# A nanobody against RAD51 homolog 3

This site on the DNA repair protein RAD51 homolog 3 poses a mixed chemical problem. An aromatic-rich strand lies beside helices bearing acidic side chains, so a binder must cover greasy surface without stranding charges or backbone groups away from water. All structures and changes in binding here come from calculation, not experiment.

The target: MQLAVDVQIPECFGGVEGEAVFIDTEGSFMVDRVVDLATACIQHLHLIAGMHMGEEHPKALEDFTLENILSHIYYFRCRDYTELLAQVYLLPDFLSEHSKVRLVIVDGIASPFRHDLDDLSLRTRLLNGLAQQMISLANNHKLAVSILS

The starting nanobody: QVQLVESGGGSVQAGGSLRLSCAASGSISDIVQMAWFRQAPGKGREGVAVILQIKRYADAVKGRFTISQDNAKNTLYLQMNSLKPEDTAMYYCAAKDYDTWIRFAIDDPDGYYWGQGTQVTVSS

Numbering is sequential along each chain, with no antibody scheme. Each variant is built on the best design so far and compared with it. Mutated residues are the binder's, and the partners they touch are the target's.

## The tip of CDR3

The first variant combines Gln53Val, Tyr57Val and Trp101Ile. Gln53 hydrogen-bonds to the backbone of Phe29 and Val31, Tyr57 has no steady partner, and Trp101 lies against a broad patch including Tyr74, Phe76, Leu91 and Phe94. The set seems to hurt predicted binding badly. No reliable complex emerges, so blame cannot be assigned.

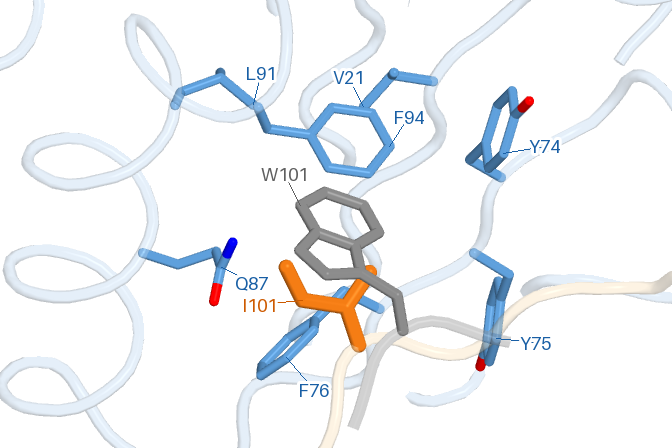
Trp101Ile on the earlier pose near Tyr74, Phe76 and Phe94, with the old side chain gray, the new one orange and target residues blue. Only one of the repeated predictions is pictured each time, with dashes for its possible hydrogen bonds; the text follows the consensus of the predictions, so the two can differ.

Next come Val32His, Trp101Gln and Arg103Met. The binder's Val32 grazes Tyr75, Trp101 covers its patch, and Arg103 touches Tyr74 and bonds to the Ser71 backbone. Where these mutations are made, predicted affinity falls steeply. The placement is again uncertain, and the starting design stays.

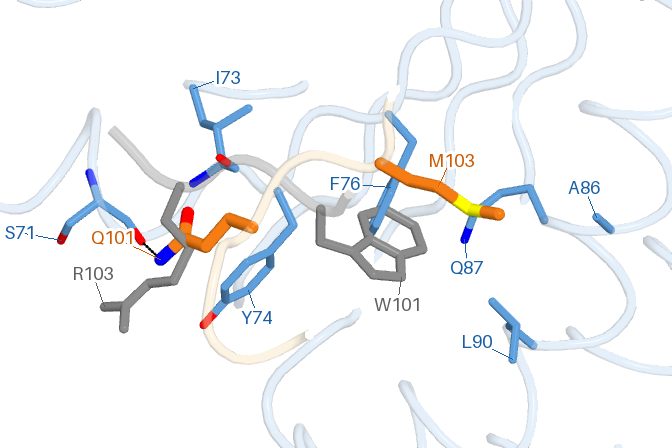
Trp101Gln and Arg103Met with target Ser71, Tyr74 and Phe76.

## CDR2, CDR3 and the helices

Gln53Glu, Ala105Ser and Asp107Lys alter the glutamine bonded to Phe29 and Val31, an alanine resting on Ser71, and an aspartate without steady contacts. Together they improve predicted binding and are carried forward. Ser105 hydrogen-bonds to Glu67, while Lys107 lies along Glu67 and bonds to Asn68. Glu53 bonds to the backbone of Val31 and Asp32, despite the latter's like charge. A hydroxyl and a positive charge plausibly suit Glu67, though no mutation is tested alone.

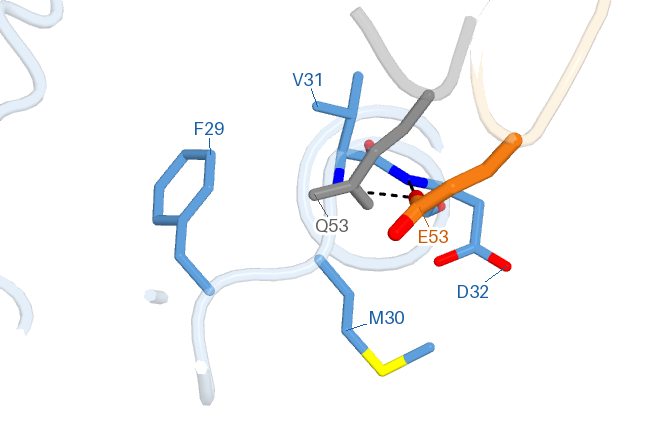
Gln53Glu with target Phe29, Met30, Val31 and Asp32.

Glu53Ala, Arg56Tyr and Tyr98Trp replace that glutamate, an arginine salt-bridged to Glu67, and a tyrosine against Arg77. With them, the binder is predicted to bind far less avidly. It finds no dependable orientation, perhaps for want of those polar links.

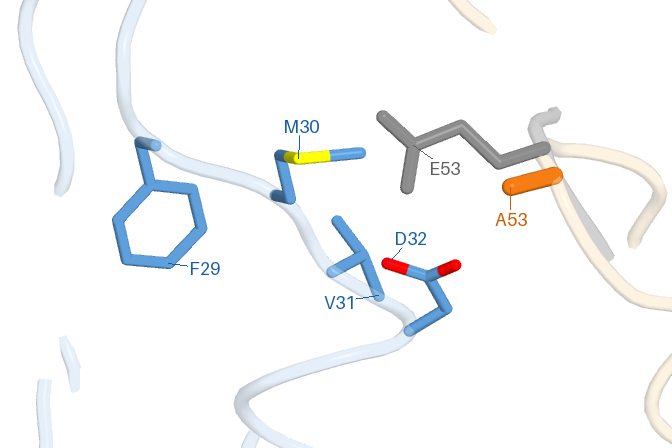
Glu53Ala on the earlier pose, with target Met30, Val31 and Asp32.

Tyr98Ile, Trp101Leu and Ser105Asn change the residues meeting Arg77, the aromatic patch and Glu67, respectively. They seem to hurt computed binding severely, and leave no trustworthy structure to explain why.

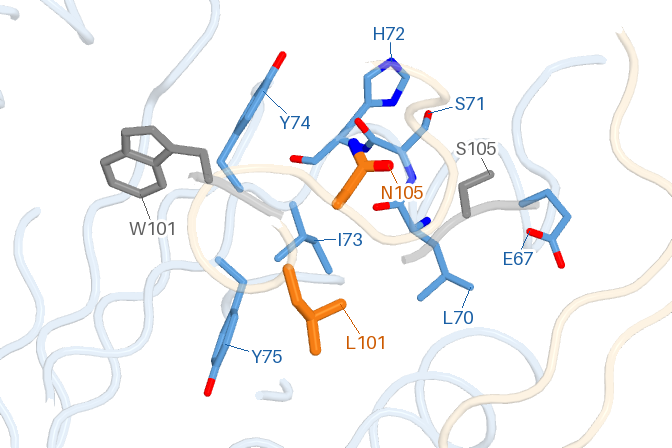
Trp101Leu and Ser105Asn on the earlier pose, with target Glu67, Ser71 and Tyr74.

Ile54Arg changes a residue lying against Asp32 and Val35, and Trp101Gly removes the indole from its patch. Here predicted affinity climbs, and both are kept. Arg54 forms a salt bridge with Asp36, Gly101 only brushes Tyr75, and the binder's Tyr98 gains a bond to the Phe29 backbone. The new charge pair may help, and glycine may let the loop resettle. Evidently the tryptophan is dispensable in this setting, so its loss need not explain the earlier setbacks.

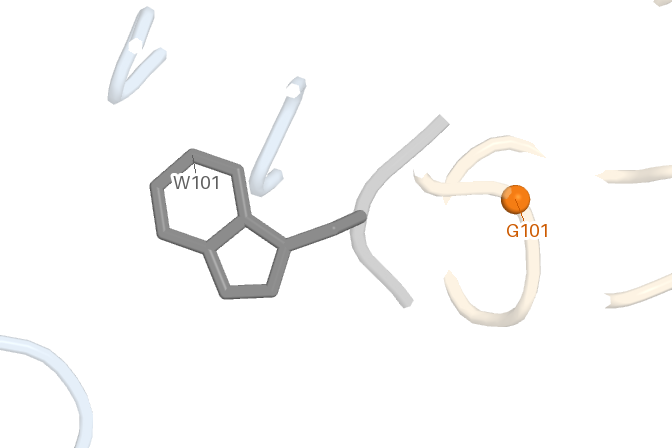
Trp101Gly, with the old binder laid onto the new pose and no target residue close enough to draw.

## The strand edge

In Asp30Ser, Tyr98Arg and Arg103Tyr, the aspartate has no steady partner by now, the tyrosine meets Phe29 and Tyr75, and the arginine bonds to the Ser71 backbone. Introduced together, they greatly impair predicted binding. The complex is poorly defined, possibly because two backbone-binding side chains change at once.

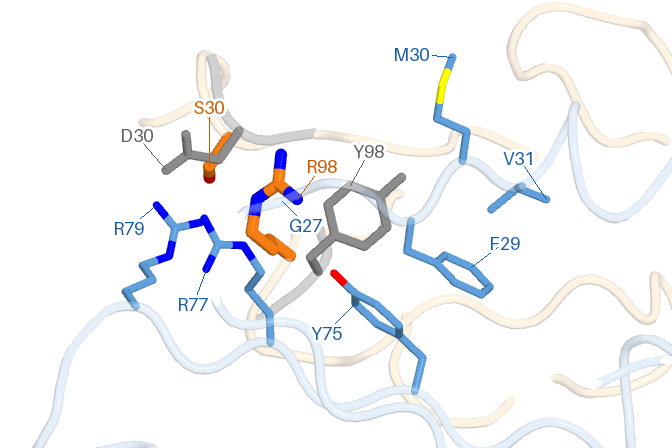
Tyr98Arg and Asp30Ser on the earlier pose, with target Phe29, Tyr75 and Arg79.

Asp30Glu and Arg103Gln revisit two of those positions, joined by Ile102Phe, where isoleucine touches Tyr74 and Phe76 and pairs backbones with Tyr75. With these, the binder is expected to bind less avidly. Yet Phe102 keeps the pairing and reaches Phe94, Gln103 keeps the Ser71 bond, and Glu30 stays free. The contacts do not explain the decline.

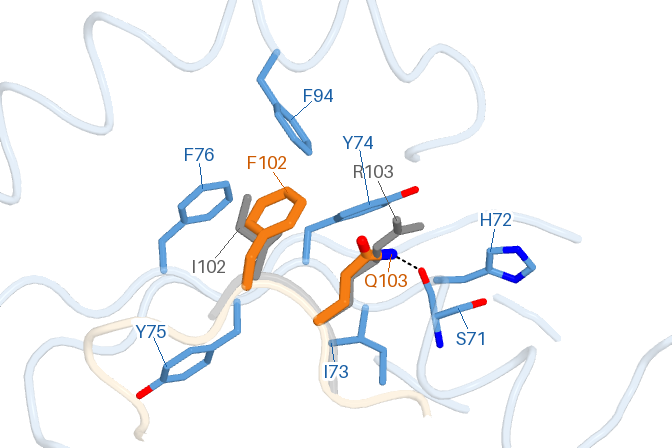
Ile102Phe and Arg103Gln with target Ser71, Tyr74, Phe76 and Phe94.

## The surface around Phe29 and Val31

Arg54Leu, Arg103Phe and Phe104Val replace the partners of Asp36 and Ser71, plus a ring nestled against Phe29, Val31 and Tyr75. The trio seems very damaging to predicted binding. No convincing arrangement is found, and lost polar bonds or lost bulk could each contribute.

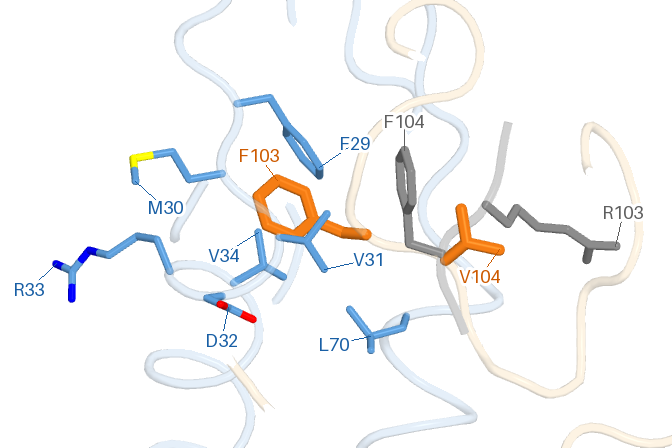
Arg103Phe and Phe104Val on the earlier pose, with target Phe29, Val31 and Leu70.

Asp30Asn neutralizes the unengaged aspartate, while Phe104Tyr adds a hydroxyl to that nestled ring. Where both are made, computed affinity drops sharply. Asn30 remains free and Tyr104 keeps the same neighbours, but the binder's Tyr98 loses its bond to Phe29, and its Leu52 leaves Asp32. The hydroxyl may fit this greasy spot poorly and shift the loops.

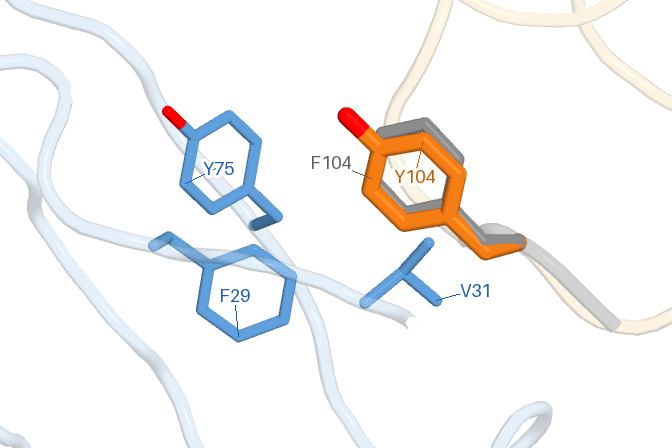
Phe104Tyr with target Phe29, Val31 and Tyr75.

Phe104Tyr returns at the same spot with Arg56Asn, which replaces the arginine paired with Glu67. This pair also strongly impairs predicted binding. No clear binding mode remains. Suspicion falls on the shared tyrosine, though it never appears alone.

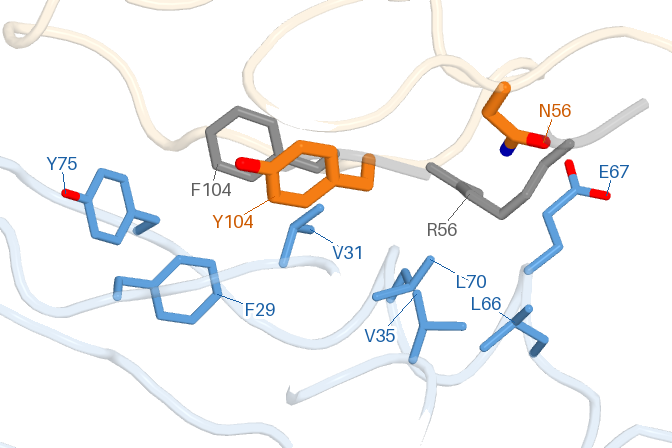
Phe104Tyr and Arg56Asn with target Phe29, Val31, Glu67 and Tyr75.

## Between strand and helices

Leu52Val, Ile102Thr and Asp108Asn alter a leucine touching Asp32, the isoleucine paired with Tyr75, and an aspartate hydrogen-bonded to Ser71. With them, the binder is predicted to bind more avidly, and all three are carried forward. Val52 touches Val31 as well as Asp32, Thr102 keeps the backbone pairing and the Phe76 contact, and Asn108 rests on Ser71 without the bond. Threonine suits strand geometry, and shedding a negative charge may help near the acidic helices.

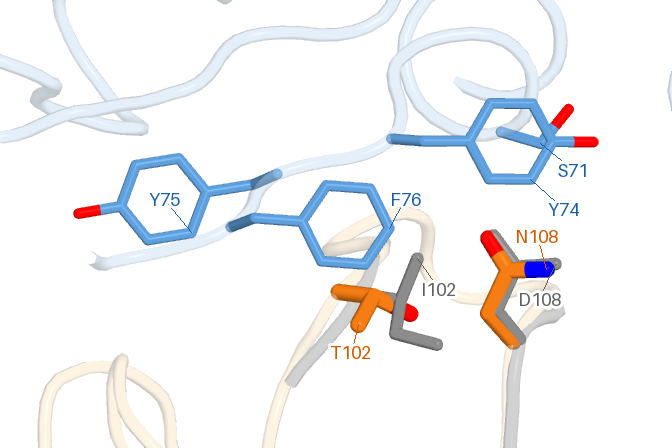
Ile102Thr and Asp108Asn with target Ser71, Tyr75 and Phe76.

Arg54Met and Ile106Val change the arginine engaging Asp32 and Asp36 and an isoleucine that lies on Glu67 and bonds to it through its own backbone. They seem to hurt predicted binding heavily. The geometry is unresolved, but methionine cannot supply the salt bridge.

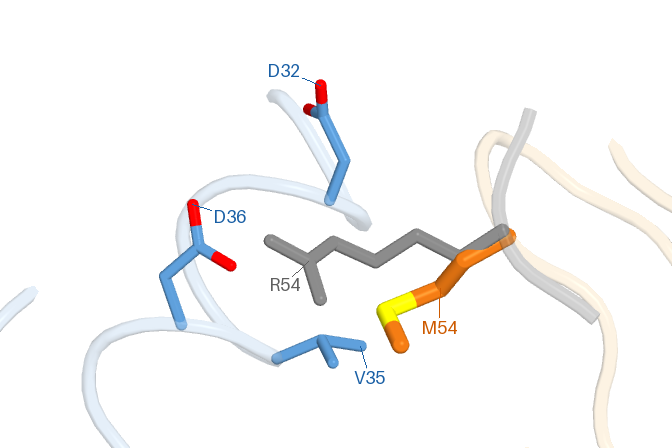
Arg54Met with target Asp32, Val35 and Asp36.

Phe104Leu, Ile106Lys and Lys107Thr alter the ring beside Phe29 and two residues along Glu67, the second also bonded to Asn68. With these in place, predicted affinity plunges. The model cannot seat the binder securely, perhaps because both neighbouring footholds are disturbed.

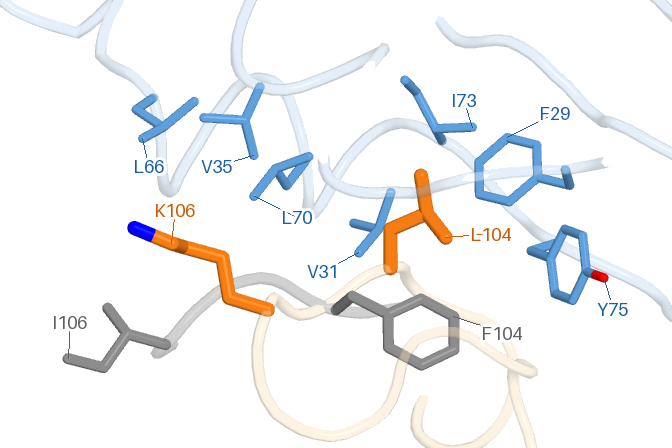
Phe104Leu and Ile106Lys with target Phe29, Val31, Leu70 and Tyr75.

## The charged rim

Val52Arg, Arg56Asn and Asp99Thr replace the valine against Val31 and Asp32 and the residues salt-bridged to Glu67 and Arg79. Together they have little effect on predicted binding and are not kept. Arg52 takes over the Glu67 bridge, Asn56 hydrogen-bonds to the same glutamate, and Thr99 lets go of Arg79. The positive charge can apparently come from either position.

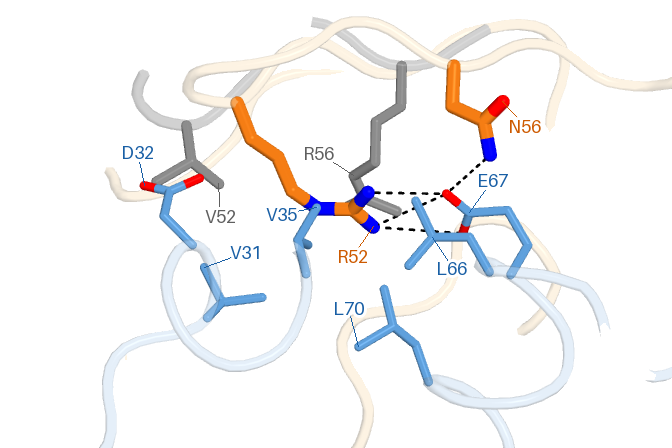
Val52Arg and Arg56Asn with target Val31, Asp32 and Glu67.

Arg54Ile, Thr102Tyr and Lys107Asp change the partners of Asp36, the Tyr75 backbone and Asn68. This variant is expected to bind much less avidly. Its position is indeterminate, but losing two positive charges and adding an acid probably suits these helices poorly.

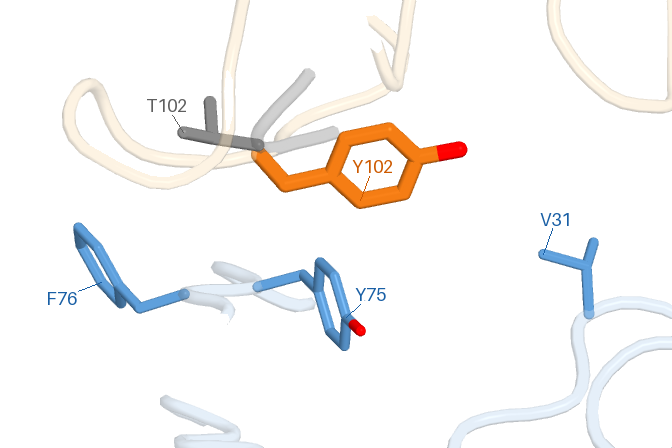
Thr102Tyr with target Val31, Tyr75 and Phe76.

Arg56Glu, Asp99Tyr and Asn108Asp alter the bridges to Glu67 and Arg79 and the contact with Ser71. They seem to weaken predicted binding greatly. No credible complex forms, and repulsion between the binder's Glu56 and the target's Glu67 is one possible cause.

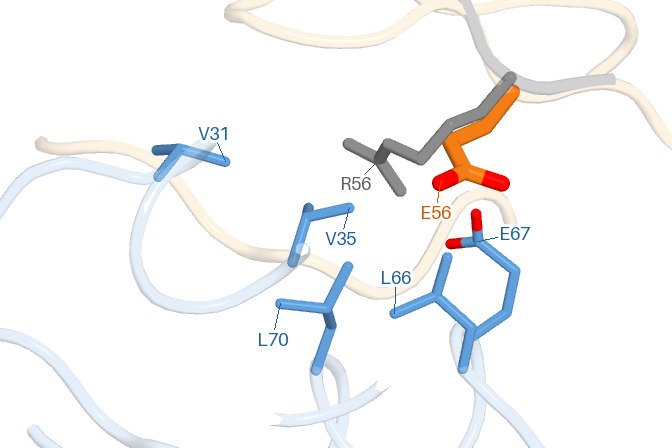
Arg56Glu on the earlier pose, with target Val35 and Glu67.

Thr102Asn and Ser105Glu replace the threonine paired with Tyr75 and the serine bonded to Glu67. Where they are made, computed affinity falls a long way. The docking is uncertain, though again an acid would face Glu67.

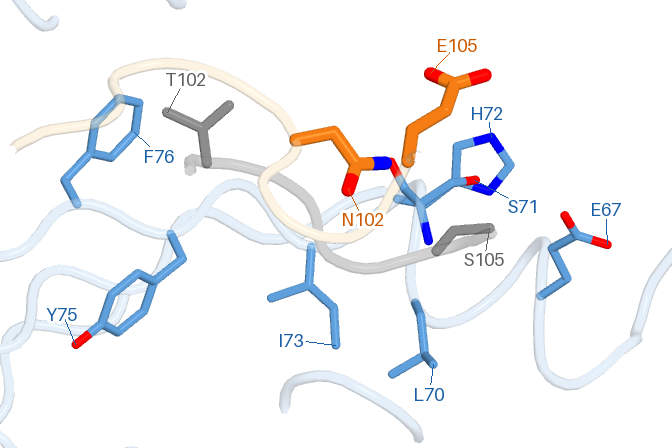
Thr102Asn and Ser105Glu with target Glu67, Ser71 and Tyr75.

## What the target asks of a binder

The best design overall carries Leu52Val, Gln53Glu, Ile54Arg, Trp101Gly, Ile102Thr, Ala105Ser, Asp107Lys and Asp108Asn. It is predicted to bind far better than the start, with a confidently modelled interface.

Its sequence: QVQLVESGGGSVQAGGSLRLSCAASGSISDIVQMAWFRQAPGKGREGVAVIVERKRYADAVKGRFTISQDNAKNTLYLQMNSLKPEDTAMYYCAAKDYDTGTRFSIKNPDGYYWGQGTQVTVSS

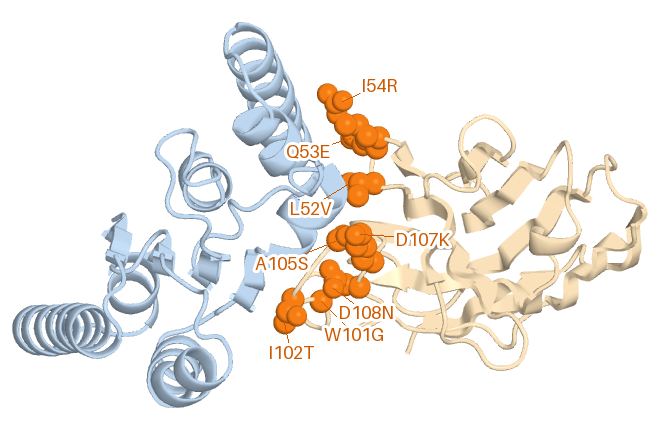
The final complex, with the target pale blue, the binder pale orange and side chains that differ from the start as orange spheres.

Because mutations come in groups, the lessons for single positions are inferences. In the binder's CDR3, the predictions favor phenylalanine at 104 and tyrosine at 98 against the target's Phe29, Val31 and Tyr75. They also favor a compact, strand-forming residue at 102 pairing with Tyr75, and arginine at 103 bonding to the Ser71 backbone. Position 101 can do without a side chain.

Toward the target's acidic helices, they favor arginine at 54 for Asp36, another at 56 or 52 for Glu67, a small hydroxyl at 105, and lysine at 107 reaching Asn68. They argue against acids facing Glu67, uncharged replacements for the binder's Arg54, and shrinking or hydroxylating its Phe104.